# Designing a minibinder against a bacterial lipoprotein

Target lipoprotein: MSRFSRVLPWLALSLCSFPLLAVDEAKKEIVIGTTVGDFADMVTESIKPQLEALGYRVKLVEFTDYVMPNLALAEGSLDVNCFQHKPYLDTFSQSRGLTLSPITQVPTGPMGLYAGKADSLEQVKQGSTVAIPNDPTNQARALLMLEDMGWITLKKDIDPLKASEFDVADNPKGIKLIMLEAAQLPRSRQDVDFSVINGNYAASSGIPFSEGLFLERSYDFINWVVVRSEDKDKAFVQDVIEAYNSEAFKDYASKRFEGYKYPESWHE

Starting minibinder: SLLEEVKEQYDRFFDDDDDDDDEEVIRVMQSFAERIAEDIIENGDDEEAREDNRAAIRFMPEFKLKFQERRRRKRR

The predicted pose of the binder on its target:
Amino acid sequence: MSRFSRVLPWLALSLCSFPLLAVDEAKKEIVIGTTVGDFADMVTESIKPQLEALGYRVKLVEFTDYVMPNLALAEGSLDVNCFQHKPYLDTFSQSRGLTLSPITQVPTGPMGLYAGKADSLEQVKQGSTVAIPNDPTNQARALLMLEDMGWITLKKDIDPLKASEFDVADNPKGIKLIMLEAAQLPRSRQDVDFSVINGNYAASSGIPFSEGLFLERSYDFINWVVVRSEDKDKAFVQDVIEAYNSEAFKDYASKRFEGYKYPESWHE
Amino acid sequence: SLLEEVKEQYDRFFDDDDDDDDEEVIRVMQSFAERIAEDIIENGDDEEAREDNRAAIRFMPEFKLKFQERRRRKRR
């Protein structure tokens, strides 16, 4: 009984001294970068409150592109980002010499093909324009989806994650591929017959997934929370992992993000 | 320098005369992201260029936070 009474004097001493030494300035702030829309909402509505309950200050920075969130993370302006699948992370990091680590999966909206000037899949014809993402791994993702739909076939002896328009073996519908930055795909519907749109951009543009003429079936492009590799074993990273896998977050996500692909570990 | 250009646009957009140009702010921020990425590839061996890129990258989150704060106040 006497040994537990020593803890109280130590805690009192701690309270008297450490506020002036900026104890709260240590790793008590977490800067999270996301793309606008669904991943930002996950942070604002669930992850940030959970981390704040643990004593963290949380800043959310919302991005309108797929480039700056990784650059800002690598340079130390963010502690965490959430916007990307692992193929994108690996390709981006390798090409720029970045050292970033995925730490946990997140609910991810499917890529979909949406109506543009054409209203239905049956309207596809010779010369129909189809907008797809121009970054390497989302271009490959879109081509795999178009193959799954039966609109094209890809060459057999390729790495499917590196597929480009030059790897199309057959194009029986006669479609014309238009490569655009992913952020521009929702607006491109005014100019092309069909647009293949990343789930986060469809969501942030107010496009329901139910309006998709064809939705991606694959889990290969589920998104991840990412940190600098040097940080992956730090306490704040474990707290972030636990927040994204909490029962509170699972309940929130199942109601708020219906039709999303959920982390594989949640199905166990 | 890229940092000087980013700061110039920051001052332009967040002084009194830019409240109505949300789409232009987005396009400018996207353009800087692309330019920084290209400069890293072209000038990665130049120490002065690396320092300029690092500074511009560190400033971009502050740019975006300021814009987010302005947008939220305008819409409320």

All structures and binding effects described here came from calculation rather than experiment.

## Step 1: E34→N and A37→S

Binder E34 lay near the like-charged target E181, while A37, also on helix 2, grazed target V67 and R96. Mutating both gave a large predicted gain, and the variant became the current lead.

N34 hydrogen-bonded to target E181, and S37 to target R96. Binder E23, Q30 and I36 gained contacts with target R187, E181 and L71, respectively, although Q30 lost its hydrogen bond to the target T64 backbone. Relief of charge repulsion and the new polar pairings probably helped, but neither mutation was tested alone.

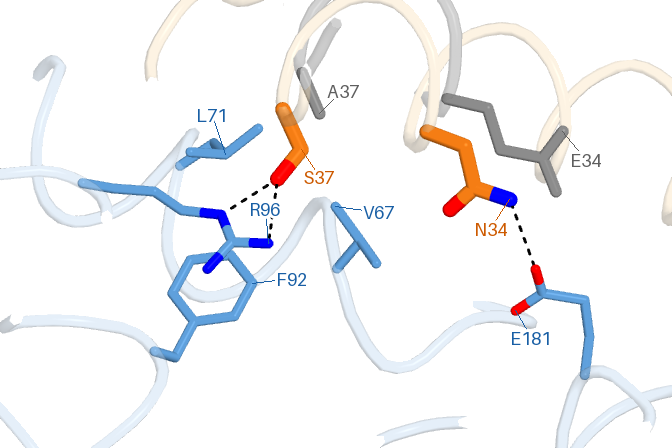
E34→N and A37→S near target V67, R96 and E181, with old side chains gray, new ones orange and target residues blue. The close-ups each come from a single predicted structure, whose polar contacts are dashed; the text follows the consensus of the predictions, so the two can differ.

## Step 2: Q68→R

On helix 3, binder Q68 rested against target V61 and E62 and hydrogen-bonded to the E62 backbone. Arginine was strongly disfavored by the calculation and was dropped.

The variant could not be placed reliably on the target. The longer, charged side chain may have been hard to accommodate beside this target strand, even with a glutamate nearby.

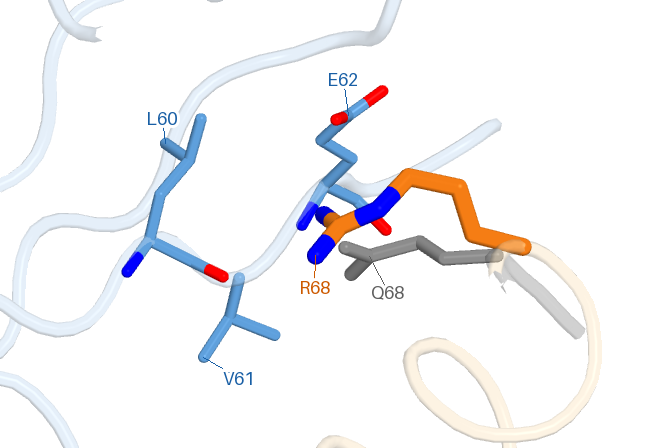
Q68→R, overlaid on the earlier pose beside target L60, V61 and E62.

## Step 3: I26→V and S37→I

In helix 2, binder I26 touched target T64, and S37 hydrogen-bonded to target R96. The double mutation brought a large predicted loss, so the current lead stood.

No trustworthy binding arrangement emerged. Isoleucine lacks serine's hydroxyl, and valine has less reach than isoleucine, so either mutation or both could have been responsible.

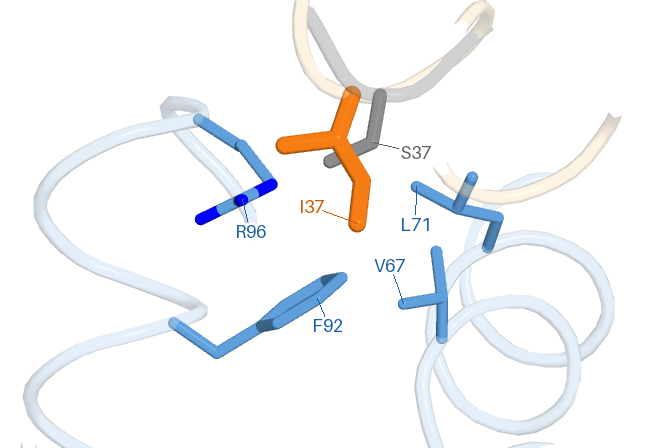
S37→I, overlaid on the earlier pose near target V67, L71, F92 and R96.

## Step 4: K64→H

Binder K64, on helix 3, lay against target V61 and F63 and formed a salt bridge with target D65. The calculation favored histidine, which was carried forward.

H64 kept only the F63 contact. Elsewhere, binder E23 lost its packing against target R187, and binder Q30 and N34 lost their interactions with target E181. A compact ring may have suited the site better than a flexible lysine, but the contacts did not explain the gain.

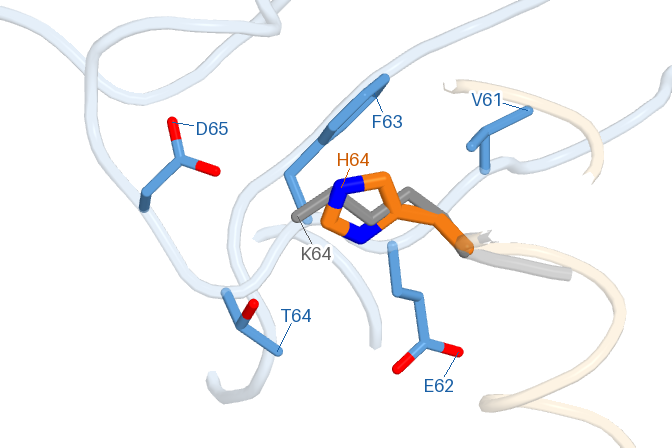
K64→H beside target V61, F63, T64 and D65.

## Step 5: L65→Q

Next along helix 3, binder L65 touched the target strand residues K59 and V61. Glutamine produced a predicted gain and joined the current lead.

Q65 retained the V61 contact, and the interactions that binder E23, Q30 and N34 had lost in step 4 returned. A polar amide plausibly suited this spot near a target lysine better than leucine did. In this design, binder H64 also touched target T64 and hydrogen-bonded to its backbone.

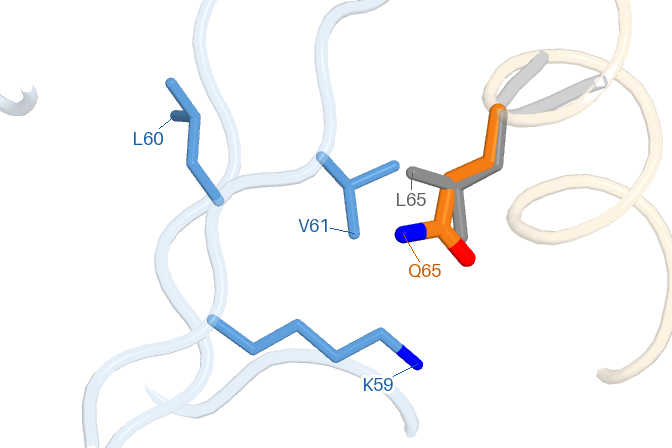
L65→Q near target K59, L60 and V61, with the old binder overlaid on the new pose.

## Step 6: I36→K and I40→E

Both of these helix 2 isoleucines leaned against target L71, and I40 also reached target R96. The charged replacements were heavily disfavored by the calculation and were not kept.

The modelled complex was too uncertain for its contacts to be read. Placing charges against a leucine probably cost hydrophobic packing and hydration, though the blame could not be divided between the mutations.

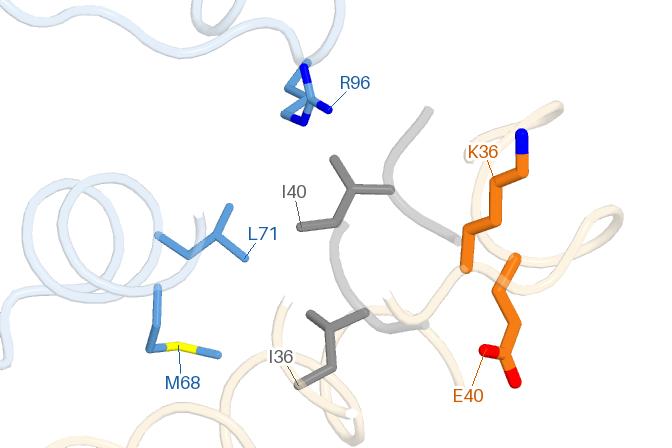
I36→K and I40→E, overlaid on the earlier pose near target M68, L71 and R96.

## Step 7: F67→Y

The ring of binder F67, on helix 3, sat against target T64. Tyrosine left the prediction essentially unchanged, and the current lead kept phenylalanine.

Y67 made the same contact, although binder H64 lost its hydrogen bond to the target T64 backbone. The added hydroxyl apparently offered little beyond what the ring already supplied.

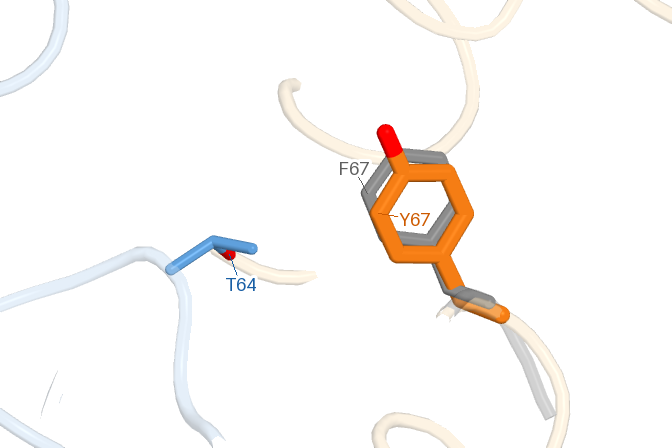
F67→Y beside target T64.

## Step 8: M60→E

Binder M60, on helix 3, met another methionine, target M68. Glutamate caused a large predicted loss and was set aside.

E60 still touched M68, but binder H64 lost its packing and hydrogen bond with target T64, and binder Q30 parted from target E181. A carboxylate was probably a poor partner for the nonpolar methionine: staying in contact did not guarantee matching chemistry.

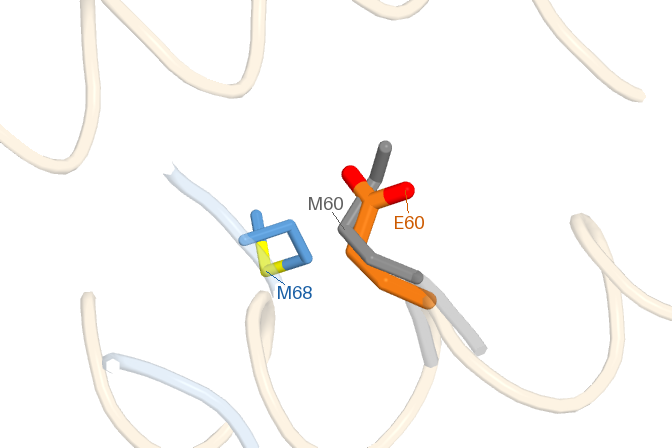
M60→E beside target M68.

## Step 9: R54→N

Binder R54 reached from helix 3 to target E75. Asparagine was neutral in the calculation, leaving the current lead as it was.

N54 still touched E75, which suggested that this position needed neither arginine's length nor its charge.

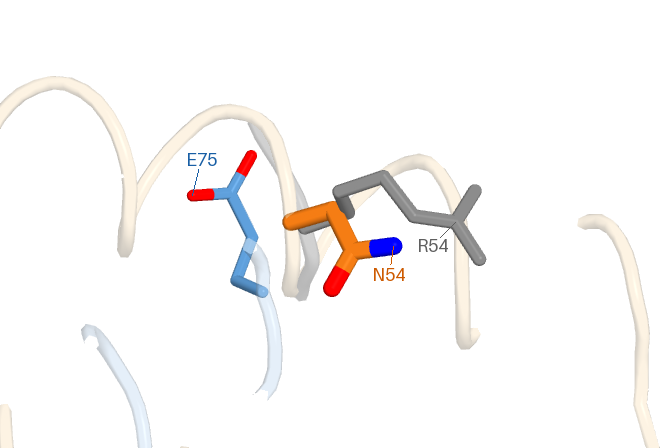
R54→N next to target E75.

## Step 10: Q30→S

On helix 2, binder Q30 lay against target E181. Serine gave no clear predicted gain or loss, so glutamine stayed.

S30 replaced that packing with a hydrogen bond to E181. The two ways of meeting the glutamate seemed roughly equivalent.

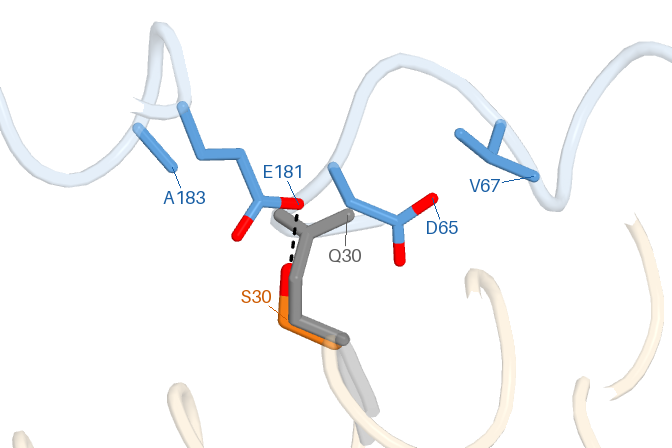
Q30→S among target D65, V67, E181 and A183.

## Step 11: R58→A

Binder R58, on helix 3, touched target E75 and formed a salt bridge with it. Predicted binding was about the same with alanine, and the mutation was not adopted.

A58 only brushed target E75 and S77, and binder Q65 lost contact with target V61. The salt bridge apparently contributed little, perhaps because water competed well for both charges.

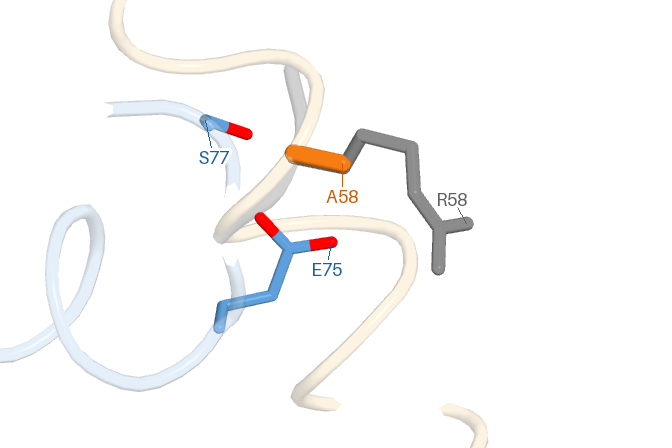
R58→A near target E75 and S77.

## Step 12: P61→L and H64→Y

In helix 3, binder P61 made only glancing contact with target V61, F63, A72 and S77. H64 touched target F63 and T64 and hydrogen-bonded to the T64 backbone. The calculation was indifferent to the paired mutations, and the current lead remained.

L61 settled against target F63, A72 and S77, while Y64 touched target F63 and M68 and hydrogen-bonded to target D65. These additions may have been offset by the loss of H64's interactions with T64 and of binder Q65's contact with target V61.

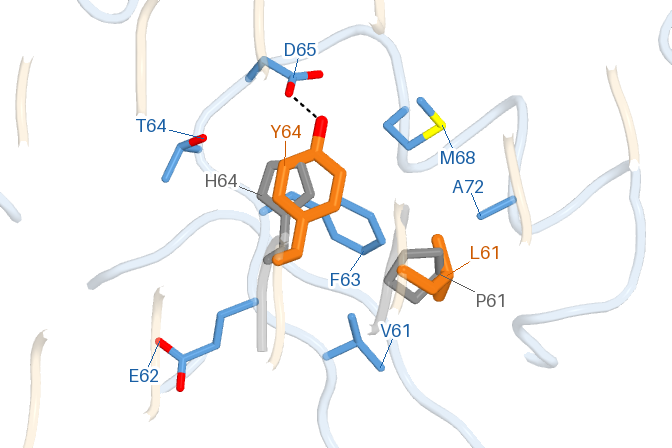
P61→L and H64→Y near target F63, T64, D65, M68 and A72.

## Step 13: S37→R

The small binder S37, on helix 2, hydrogen-bonded to target R96. Arginine led to a large predicted loss and was discarded.

R37 pressed against target V67 and R96, bringing positive charges together. Binder Q30 and N34 lost their interactions with target E181, and binder H64 lost its hydrogen bond to the target T64 backbone. New hydrogen bonds from Q30 to that backbone and from binder Q68 to target E62 did not compensate. Repulsion probably contributed, as may bulk, which would also fit the isoleucine variant of step 3.

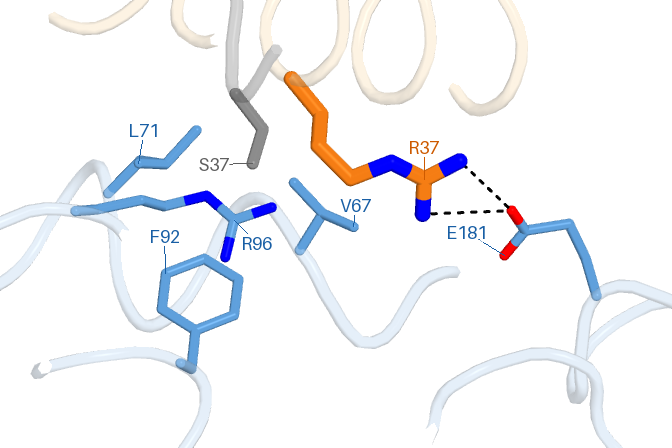
S37→R among target V67, L71, R96 and E181.

## Step 14: I57→H

Binder I57, on helix 3, nestled among M68, L71, A72 and E75 of a target helix. The calculation strongly disfavored histidine, so isoleucine was retained.

No dependable placement of the binder was found. A flat, polar ring likely fitted this largely nonpolar patch less well than a branched aliphatic chain.

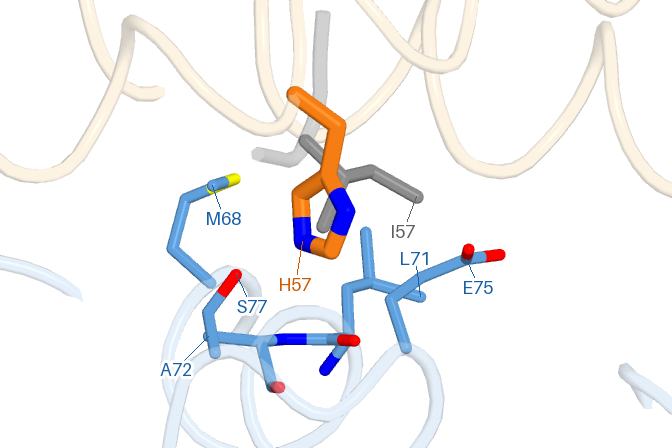
I57→H, overlaid on the earlier pose near target M68, L71, A72 and E75.

## Step 15: Q68→A

In the current lead, Q68 on helix 3 touched target E62. Alanine made no appreciable difference to the prediction and was not carried forward.

A68 scarcely reached E62. Glutamine thus seemed dispensable, and the loss in step 2 more likely came from introducing arginine than from removing the amide.

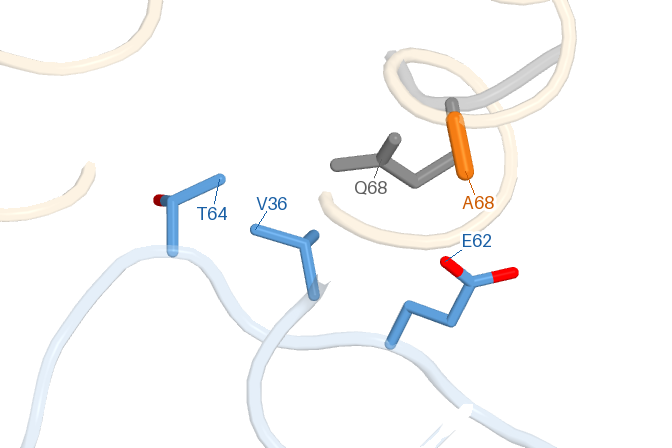
Q68→A near target V36, E62 and T64.

## Step 16: I57→W

Binder I57, seated against target M68, L71, A72 and E75, was exchanged for tryptophan. The result was a large predicted loss, and the current lead was unchanged.

W57 touched L71 and E75 but no longer M68 or A72. Binder P61 gained contact with target S77, whereas binder R54 lost target E75 and binder H64 lost its interactions with target T64. Together with step 14, this suggested that shape mattered here and that hydrophobicity alone was insufficient.

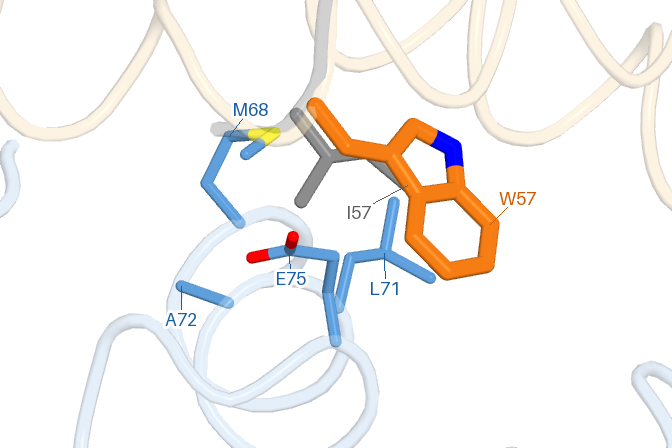
I57→W against target M68, L71, A72 and E75.

## The resulting design

The best design was the one reached in step 5. It carried E34→N, A37→S, K64→H and L65→Q, with a large predicted gain over the start and a confidently modelled interface.

Final minibinder: SLLEEVKEQYDRFFDDDDDDDDEEVIRVMQSFANRISEDIIENGDDEEAREDNRAAIRFMPEFHQKFQERRRRKRR

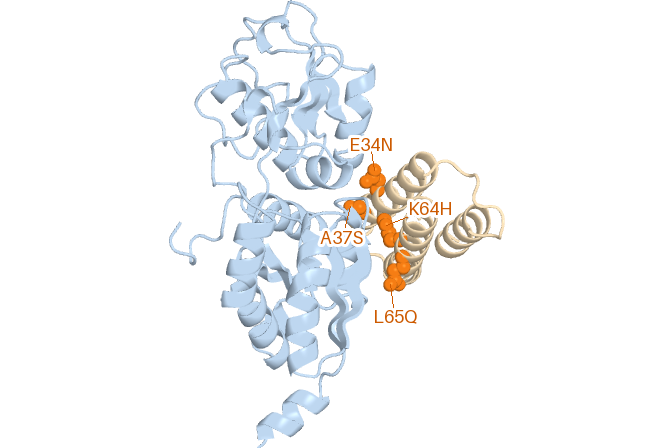
The final complex, with the target pale blue, the binder pale orange and side chains that differ from the start as orange spheres.

## What this target wanted from a binder

The predictions favored nonpolar side chains against the target helix bearing M68, L71 and A72. Binder position 57 did better with isoleucine than with either ring tried, and position 60 with methionine than with glutamate. Isoleucines at 36 and 40 were preferred to a charged pair.

Around that patch, the predictions favored modestly sized polar residues: binder N34 facing target E181 together with S37 facing target R96, then H64 beside target F63 and T64, and Q65 beside target V61. Binder positions 30, 54, 58 and 68 tolerated smaller side chains, 67 accepted tyrosine, and 61 and 64 jointly accepted leucine and tyrosine, all without predicted benefit.

The features to avoid, by these calculations, were charge against the nonpolar patch, aromatic rings at binder position 57, arginine at 37 or 68, and probably any bulky residue at 37 or an acid facing target E181.